Student: A phenylalanine on a loop of our target, a YqcC-like domain-containing protein from Alteromonadales, sits among side chains from two helices of a 76-residue minibinder.

The target sequence is: MAELLQQLETELKNQNLWQTEQPNEQALASTLPFCVDTLSMAQWLQFVFLPIMQDLIEQRRELPEAIAISPMAEEVYRHELTQRAPLIQILRTIDVC

The starting binder is: PLREAYRILAEYEGKLRAIEDNPDSELLYGTLSELENRLKEAKVRLGISDEDFRIFVQIAANPIVMYFYERHLARQ

Predicted complex (target, then binder):
Amino acid sequence: MAELLQQLETELKNQNLWQTEQPNEQALASTLPFCVDTLSMAQWLQFVFLPIMQDLIEQRRELPEAIAISPMAEEVYRHELTQRAPLIQILRTIDVC
Amino acid sequence: PLREAYRILAEYEGKLRAIEDNPDSELLYGTLSELENRLKEAKVRLGISDEDFRIFVQIAANPIVMYFYERHLARQ
Repeated sequence: MAELLQQLETELKNQNLWQTEQPNEQALASTLPFCVDTLSMAQWLQFVFLPIMQDLIEQRRELPEAIAISPMAEEVYRHELTQRAPLIQILRTIDVC
Repeated sequence: PLREAYRILAEYEGKLRAIEDNPDSELLYGTLSELENRLKEAKVRLGISDEDFRIFVQIAANPIVMYFYERHLARQ
């Protein structure tokens, strides 16, 4: 898993999906359930998924059983699947790990 | 304790899949709101810690929720 998370970070950077600025607080004003409209998938991967997973590994804690990210990625990037194929493949590998 | 949270999530994944072709946003958001409320109730009832609940919601639940949300947006 740790190696896959590093590959994910590298690929987000390679595809120009990695940002240096934190998402702004306007996202906190969401009225939708789960705040589903606050973060893009790339922002969720960078600022939520990667930090949580890396912290669990560092603490030697059990990882969540069912991770199902690649279906969401295929839907988010449905119009650019060729360009995003390396990213989606990393996510597919994470899902079955 | 997290076993019940996973069971609730699986129940609602089935409900979301049953309505995934419906363009009605209120049906989607109503179903997601029910899931959120059911999970929050289970957290309190079963004594799930804030940390464990956040991890479950963000890593296990959110990818499923966002999948159905993105499919809904694609149909608008």

How do they fit together?

Tutor: All the structures and outcomes here are computed predictions about the interface, not measurements. That residue, target Phe34, lies against Leu35, Glu36 and Leu39 of binder helix 2 and Val57 and Val65 of helix 3. Helix 3 also covers a hydrophobic patch around target Trp44, Val48 and Ile52, with target Arg61 and Glu75 toward opposite ends. Each round alters the working design, meaning the best one so far.

Student: What's your verdict on Arg54Ala/Gln58Phe: a help, a hindrance, or neither?

Tutor: A predicted hindrance. In helix 3, alanine gives up the contact Arg54 makes with target Ile52, while Phe58 touches target Val48 and Ile52 just as glutamine does. Lost packing or the bulkier ring could be responsible. We keep the starting design.

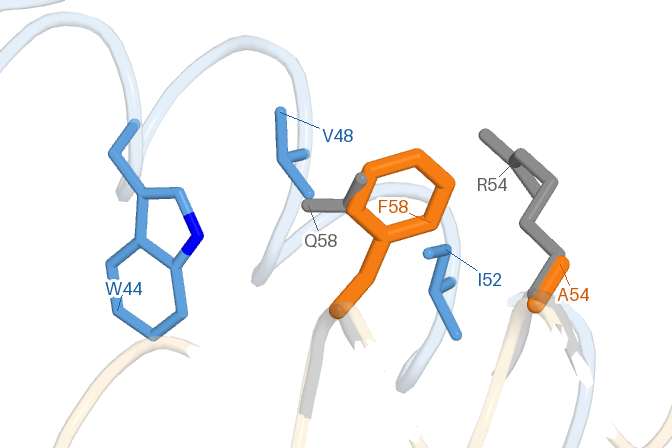
Binder Gln58Phe and Arg54Ala beside target Trp44, Val48 and Ile52, with old side chains gray, new ones orange and target residues blue. Only one of the repeated predictions is pictured each time, with dashes for its possible hydrogen bonds; the text follows the consensus of the predictions, so the two can differ.

Student: Does Leu35Tyr/Asp52Gln compromise binding?

Tutor: Yes, severely, according to the prediction. Beforehand, binder Leu35 rests on target Phe34 and binder Asp52 forms a salt bridge with target Arg61. The variant can't be placed reliably, so crowding by tyrosine and loss of the charge pair are only possible explanations.

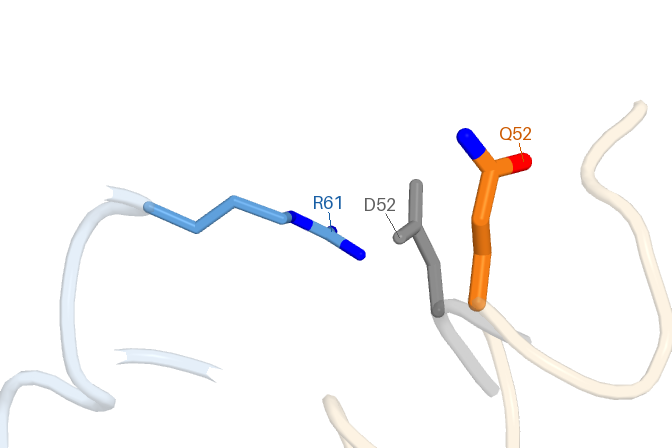
Binder Asp52Gln near target Arg61, with the variant laid onto the earlier design's pose.

Student: Is binding impaired by Tyr29Thr/Glu51Leu?

Tutor: Yes, it's predicted to be badly impaired. Tyr29 in helix 2 normally meets target Leu32, and Glu51 in helix 3 pairs with target Arg61, though near the like-charged target Asp55. Threonine has less reach and leucine can't form a salt bridge, but the new contacts are too uncertain to describe.

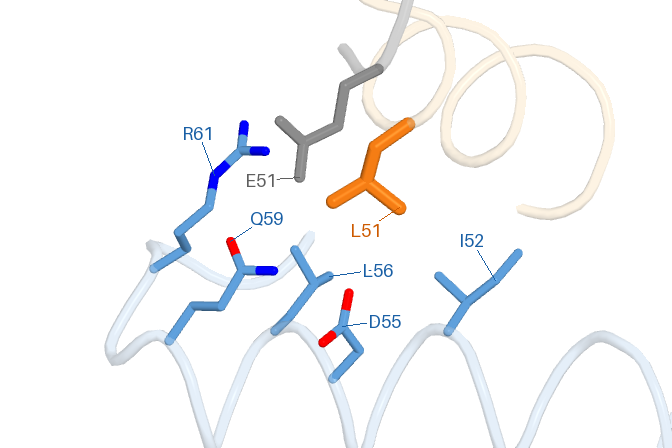
Binder Glu51Leu with target Ile52, Asp55, Leu56, Gln59 and Arg61.

Student: How should Glu36Leu/Gln58Ile rank against the working design?

Tutor: Below it in predicted binding. Binder Leu36 still touches target Phe34 but lacks glutamate's hydrogen bond to that residue's backbone. Binder Ile58 keeps target Ile52 and loses Val48, while binder Arg54 also loses its packing. Greasier side chains apparently don't repay these losses.

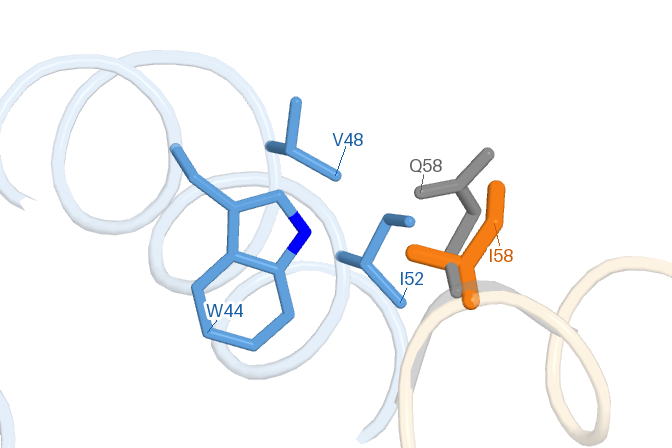
Binder Gln58Ile with target Trp44, Val48 and Ile52.

Student: What's Ala74Asp likely to do to binding?

Tutor: Likely nothing much. Near the end of helix 3, alanine touches target Arg78. Aspartate adds a salt bridge to it, but also comes close to the negative target Glu75. Attraction and repulsion may cancel, and the change isn't kept.

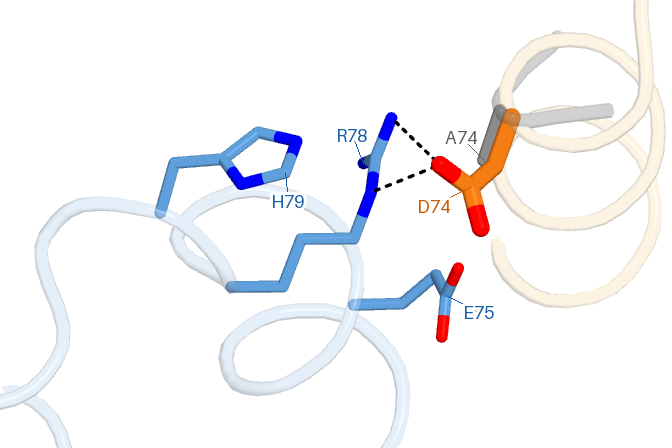
Binder Ala74Asp with target Glu75, Arg78 and His79.

Student: Is Val57Ile/Glu70Tyr a gain in affinity?

Tutor: No, computed affinity is about unchanged. Binder Ile57 meets target Phe34 as valine does. Further along helix 3, Glu70 lies against target Glu75 and Val76, whereas tyrosine contacts target Met72 and Val76 and hydrogen-bonds to the backbones of target Leu39 and Met41. Binder Val65 also gains target Val36. The contacts don't explain why no benefit follows, and we still keep the start.

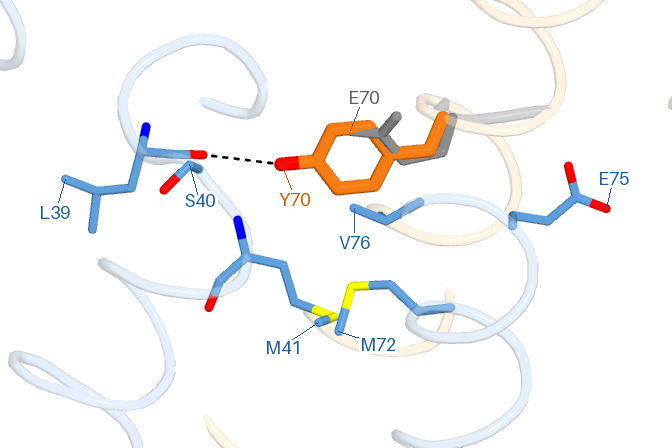
Binder Glu70Tyr with target Leu39, Met41, Met72, Glu75 and Val76.

Student: Would Leu46Gln/Arg54His help, hinder, or do neither?

Tutor: It's predicted to help, and both changes enter the working design. Position 46 in helix 2 has no steady target contact either way, and His54 only grazes target Ile52, where arginine packs against it. Elsewhere, binder Tyr6 gains packing on target Glu65, and binder Val65 on target Val36. The binder may settle differently, but neither change can be credited alone.

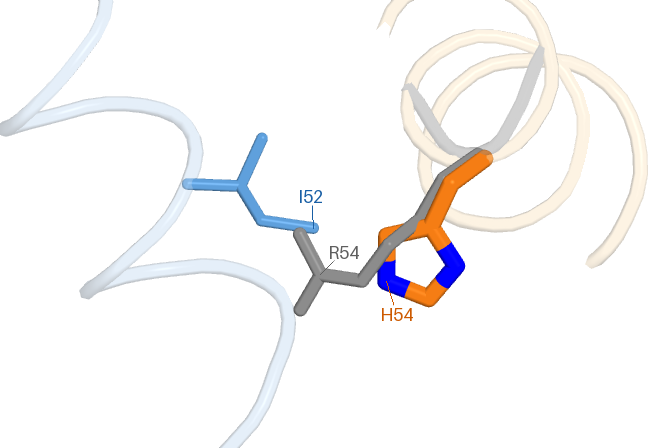
Binder Arg54His beside target Ile52.

Student: Does Tyr6Asn/Val65Trp compromise binding relative to that design?

Tutor: Yes, the modelled loss is large. Tyr6 in helix 1 hydrogen-bonds to the backbone of target Glu65, a residue asparagine hardly reaches. Binder Val65 touches target Phe34 and Val36, whereas tryptophan spreads over target Leu32, Pro33 and Phe34, and binder Tyr29, Leu32 and Leu35 lose their contacts with that loop. Despite some gains elsewhere, the big ring may be wedging helix 2 away.

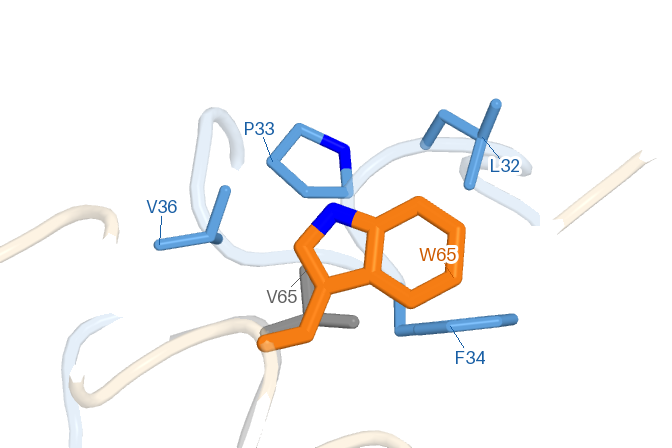
Binder Val65Trp with target Leu32, Pro33, Phe34 and Val36.

Student: Is binding impaired by Tyr67Lys/His72Arg?

Tutor: Yes, predicted binding falls sharply. In helix 3, Tyr67 lies across target Pro71, Met72 and Glu75, while His72 has no lasting target contact. Flexible, charged lysine is plausibly a poor substitute for a flat ring, but no dependable bound arrangement emerges to support that.

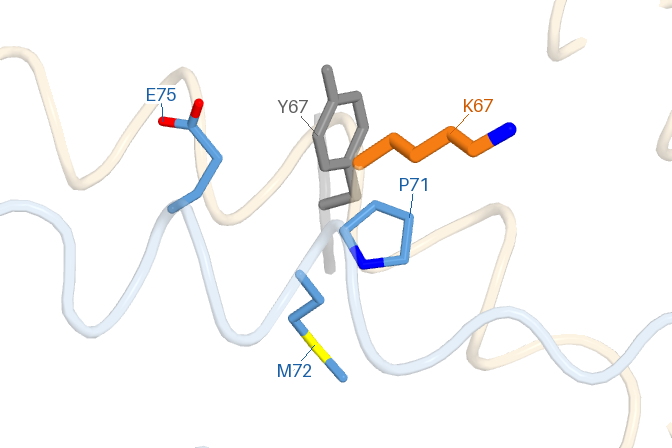
Binder Tyr67Lys, overlaid on the earlier design's pose, with target Pro71, Met72 and Glu75.

Student: Where does Val57Ile/Tyr67Trp rank?

Tutor: Below the working design, as computed. Binder Ile57 keeps target Phe34. Trp67 keeps target Pro71 and Met72 but loses Glu75, and binder Ile59 slips off target Met53. Since Val57Ile also appears in a neutral round, I suspect the tryptophan, though it isn't tested alone.

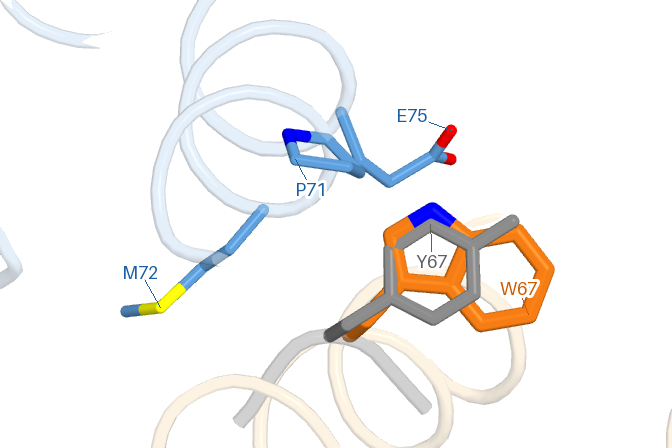
Binder Tyr67Trp with target Pro71, Met72 and Glu75.

Student: What's Ala60Val likely to do?

Tutor: Enhance binding, the prediction says. Alanine at this helix 3 position makes no steady target contact, whereas valine reaches target Pro64. Its extra methyl groups probably fill a small gap against the nonpolar proline ring. This single change earns the credit and is carried forward.

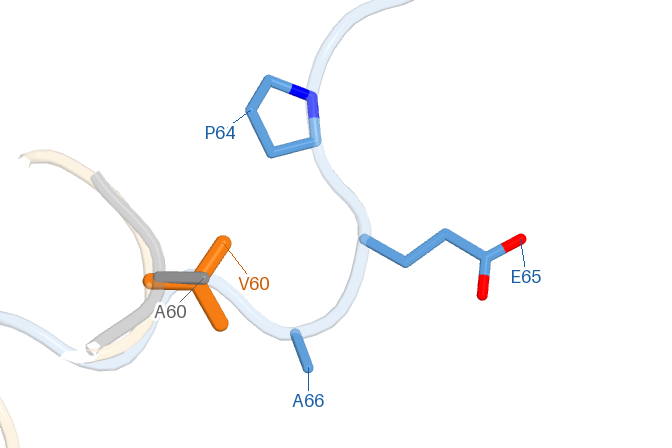
Binder Ala60Val with target Pro64, Glu65 and Ala66.

Student: Does Ile59Lys/Tyr69Ile gain affinity?

Tutor: No, it greatly reduces predicted affinity. In helix 3, Ile59 nestles among target Phe49, Ile52, Met53, Pro64 and Ile67, and Tyr69 covers target Val36 and Asp37. Burying lysine's charge in that oily pocket should be costly, but the variant's placement is unreliable, and losing the tyrosine may matter too.

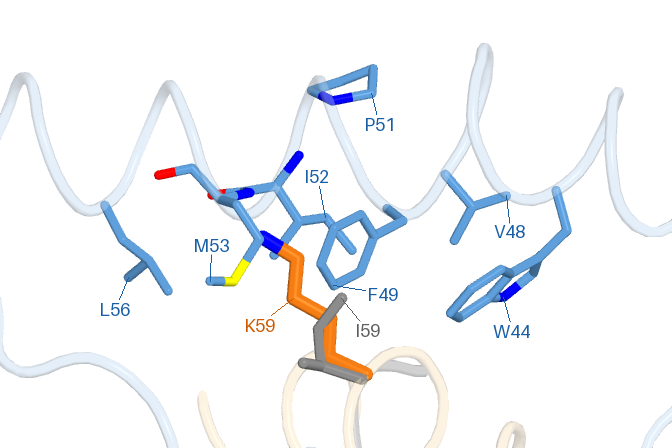
Binder Ile59Lys, superimposed on the earlier design's pose, among target residues including Phe49, Ile52 and Met53.

Student: And your verdict on Glu4Arg/His54Phe?

Tutor: Neither help nor hindrance in the prediction, so it isn't adopted. Position 4 in helix 1 has no steady target contact with either charge. Binder Phe54 packs against target Ile52 where histidine only brushes it, which suggests that closer contact here isn't enough to improve things.

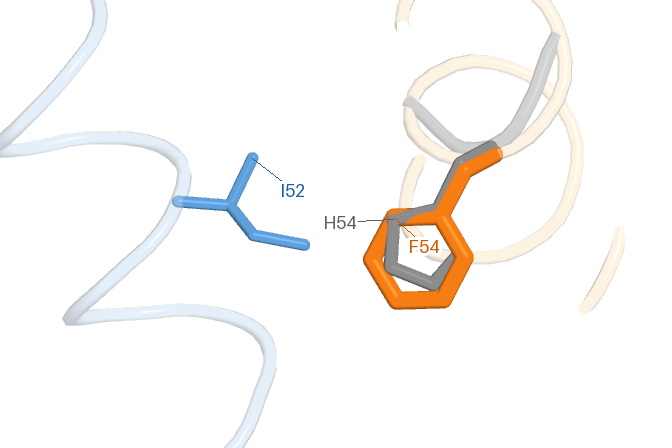
Binder His54Phe beside target Ile52.

Student: Does Glu36Met/Val65Tyr compromise binding?

Tutor: Yes, it's expected to. Binder Met36 touches target Phe34 without glutamate's backbone hydrogen bond. Tyr65 extends beyond target Phe34 to Pro33 and Val36, while binder Tyr29 and Leu32 lose that loop. Binder Gln58 and Asn62 gain hydrogen bonds, apparently without compensating. As with tryptophan, a ring at position 65 may displace helix 2.

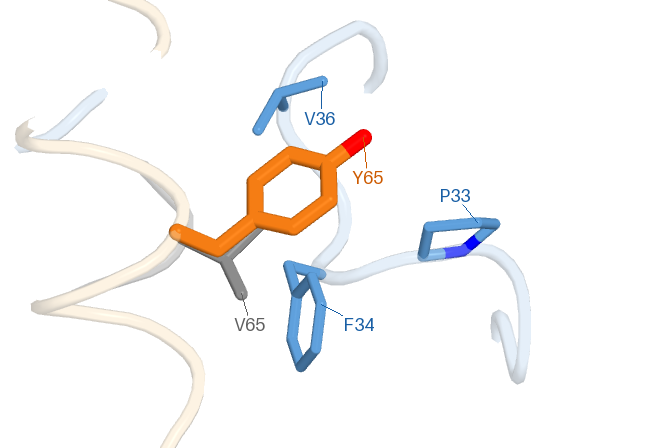
Binder Val65Tyr with target Pro33, Phe34 and Val36.

Student: Is binding impaired by Asn62Pro/Pro63Ile?

Tutor: Yes, heavily, as modelled. In helix 3, Pro62 packs against target Trp44, which asparagine only skims. Ile63 keeps proline's partners, target Trp44 and Ile69, and adds Ile67 and Ala68. Yet binder Tyr6 and Glu36 both lose their hydrogen bonds to the target backbone. Proline constrains a chain, so moving it may shift the whole fit.

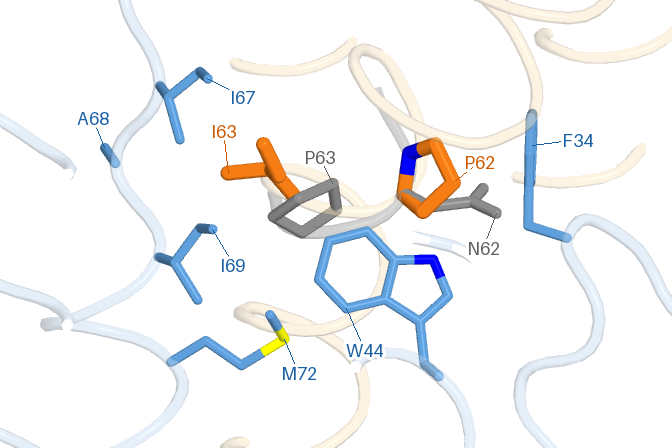
Binder Pro63Ile and Asn62Pro with target Phe34, Trp44, Ile67, Ala68, Ile69 and Met72.

Student: How should Asp52Ile/Asn62Leu be ranked?

Tutor: Above the working design in predicted binding, so both changes are kept. Binder Ile52 gives up the salt bridge and scarcely touches target Arg61. Leu62, like asparagine, only brushes target Phe34 and Trp44, and binder Gln58 and Ile59 each lose some packing. Leucine may suit those aromatic neighbours better, but the contacts don't account for the gain.

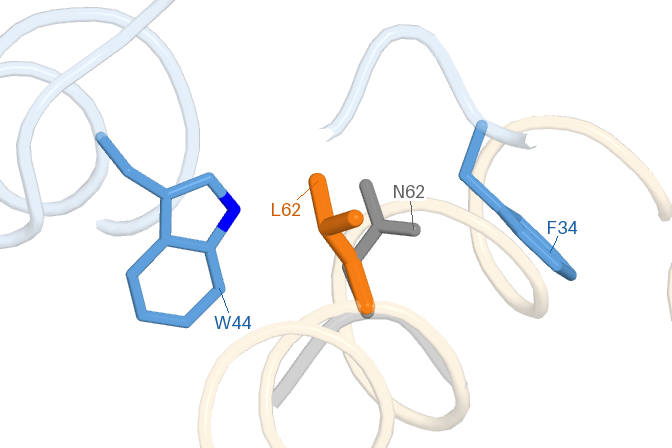
Binder Asn62Leu with target Phe34 and Trp44.

Student: What's Leu35Phe/Ala74Ser likely to do?

Tutor: Likely nothing, by the prediction. Binder Phe35 meets target Phe34 as leucine does. Binder Ala74 now only grazes target Glu75 and Arg78, and serine adds a hydrogen bond to Glu75. At the interface's edge, competition from water may make that bond worth little. The working design stays.

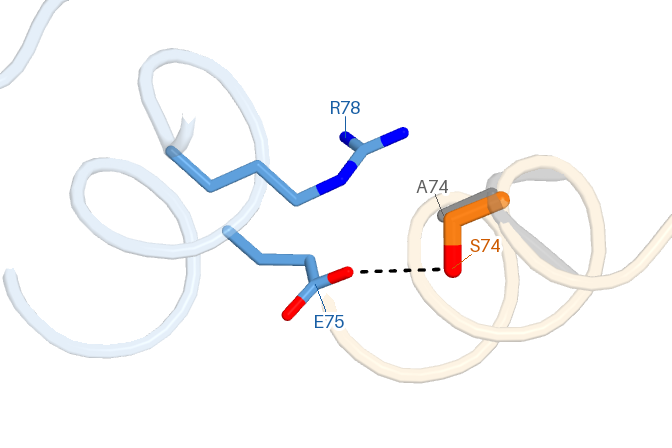
Binder Ala74Ser with target Glu75 and Arg78.

Student: Is Val60Tyr a gain-of-affinity change?

Tutor: No, computed affinity drops steeply. Tyrosine retains valine's contact with target Pro64 and hydrogen-bonds to the backbone of target Glu65. However, binder Tyr6 loses both its bond and its packing with Glu65, and binder Ile55 leaves target Leu56. The new ring seems to oust Tyr6 from a spot where valine fits alongside it.

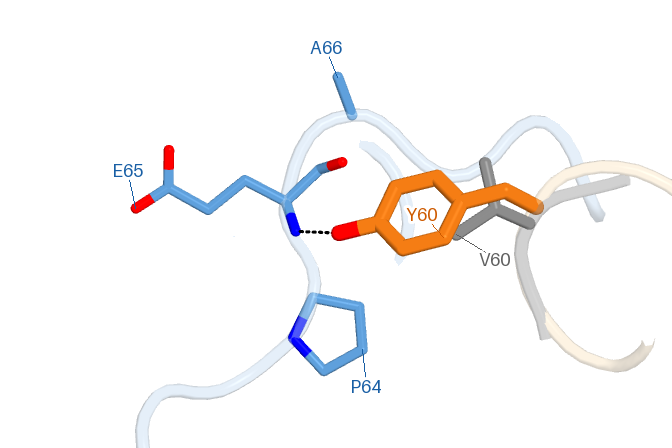
Binder Val60Tyr with target Pro64, Glu65 and Ala66.

Student: Which design comes out best overall?

Tutor: The one carrying Leu46Gln/Asp52Ile/Arg54His/Ala60Val/Asn62Leu. It's predicted to bind far better than the start, with a confidently modelled interface.

Its sequence is: PLREAYRILAEYEGKLRAIEDNPDSELLYGTLSELENRLKEAKVRQGISDEIFHIFVQIVALPIVMYFYERHLARQ

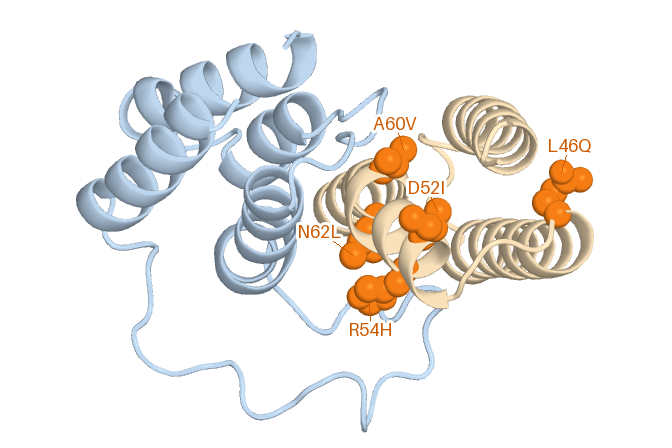
The whole final complex, with the target pale blue, the binder pale orange and side chains that differ from the start as orange spheres.

Student: So what does this target want from a binder?

Tutor: The predictions favor a closely fitted hydrophobic face on helix 3. Binder Ile55 and Ile59 cover the patch around target Ile52, binder Pro63 and Met66 meet target Trp44, and binder Tyr67 spans target Pro71, Met72 and Glu75. The clearest lesson is about size at binder position 60, where valine beats both alanine and tyrosine.

Around target Phe34, they favor nonpolar side chains at binder positions 35, 39, 57 and 65, with 65 kept small. The best design also retains hydrogen bonds from its Tyr6 and Glu36 to the target backbone, and has salt bridges from its Glu51 to target Arg61 and its Arg71 to target Glu75. It does without a charge at binder position 52.

The other warnings come from paired changes, so they are less certain. In the binder, avoid charge at 59, large rings at 65, moving Pro63, and replacing Glu36, Gln58 or Tyr67 in the ways seen here. Extra polar contacts from positions 70 and 74 bring no evident predicted gain. Above all, judge a new contact together with whatever it displaces.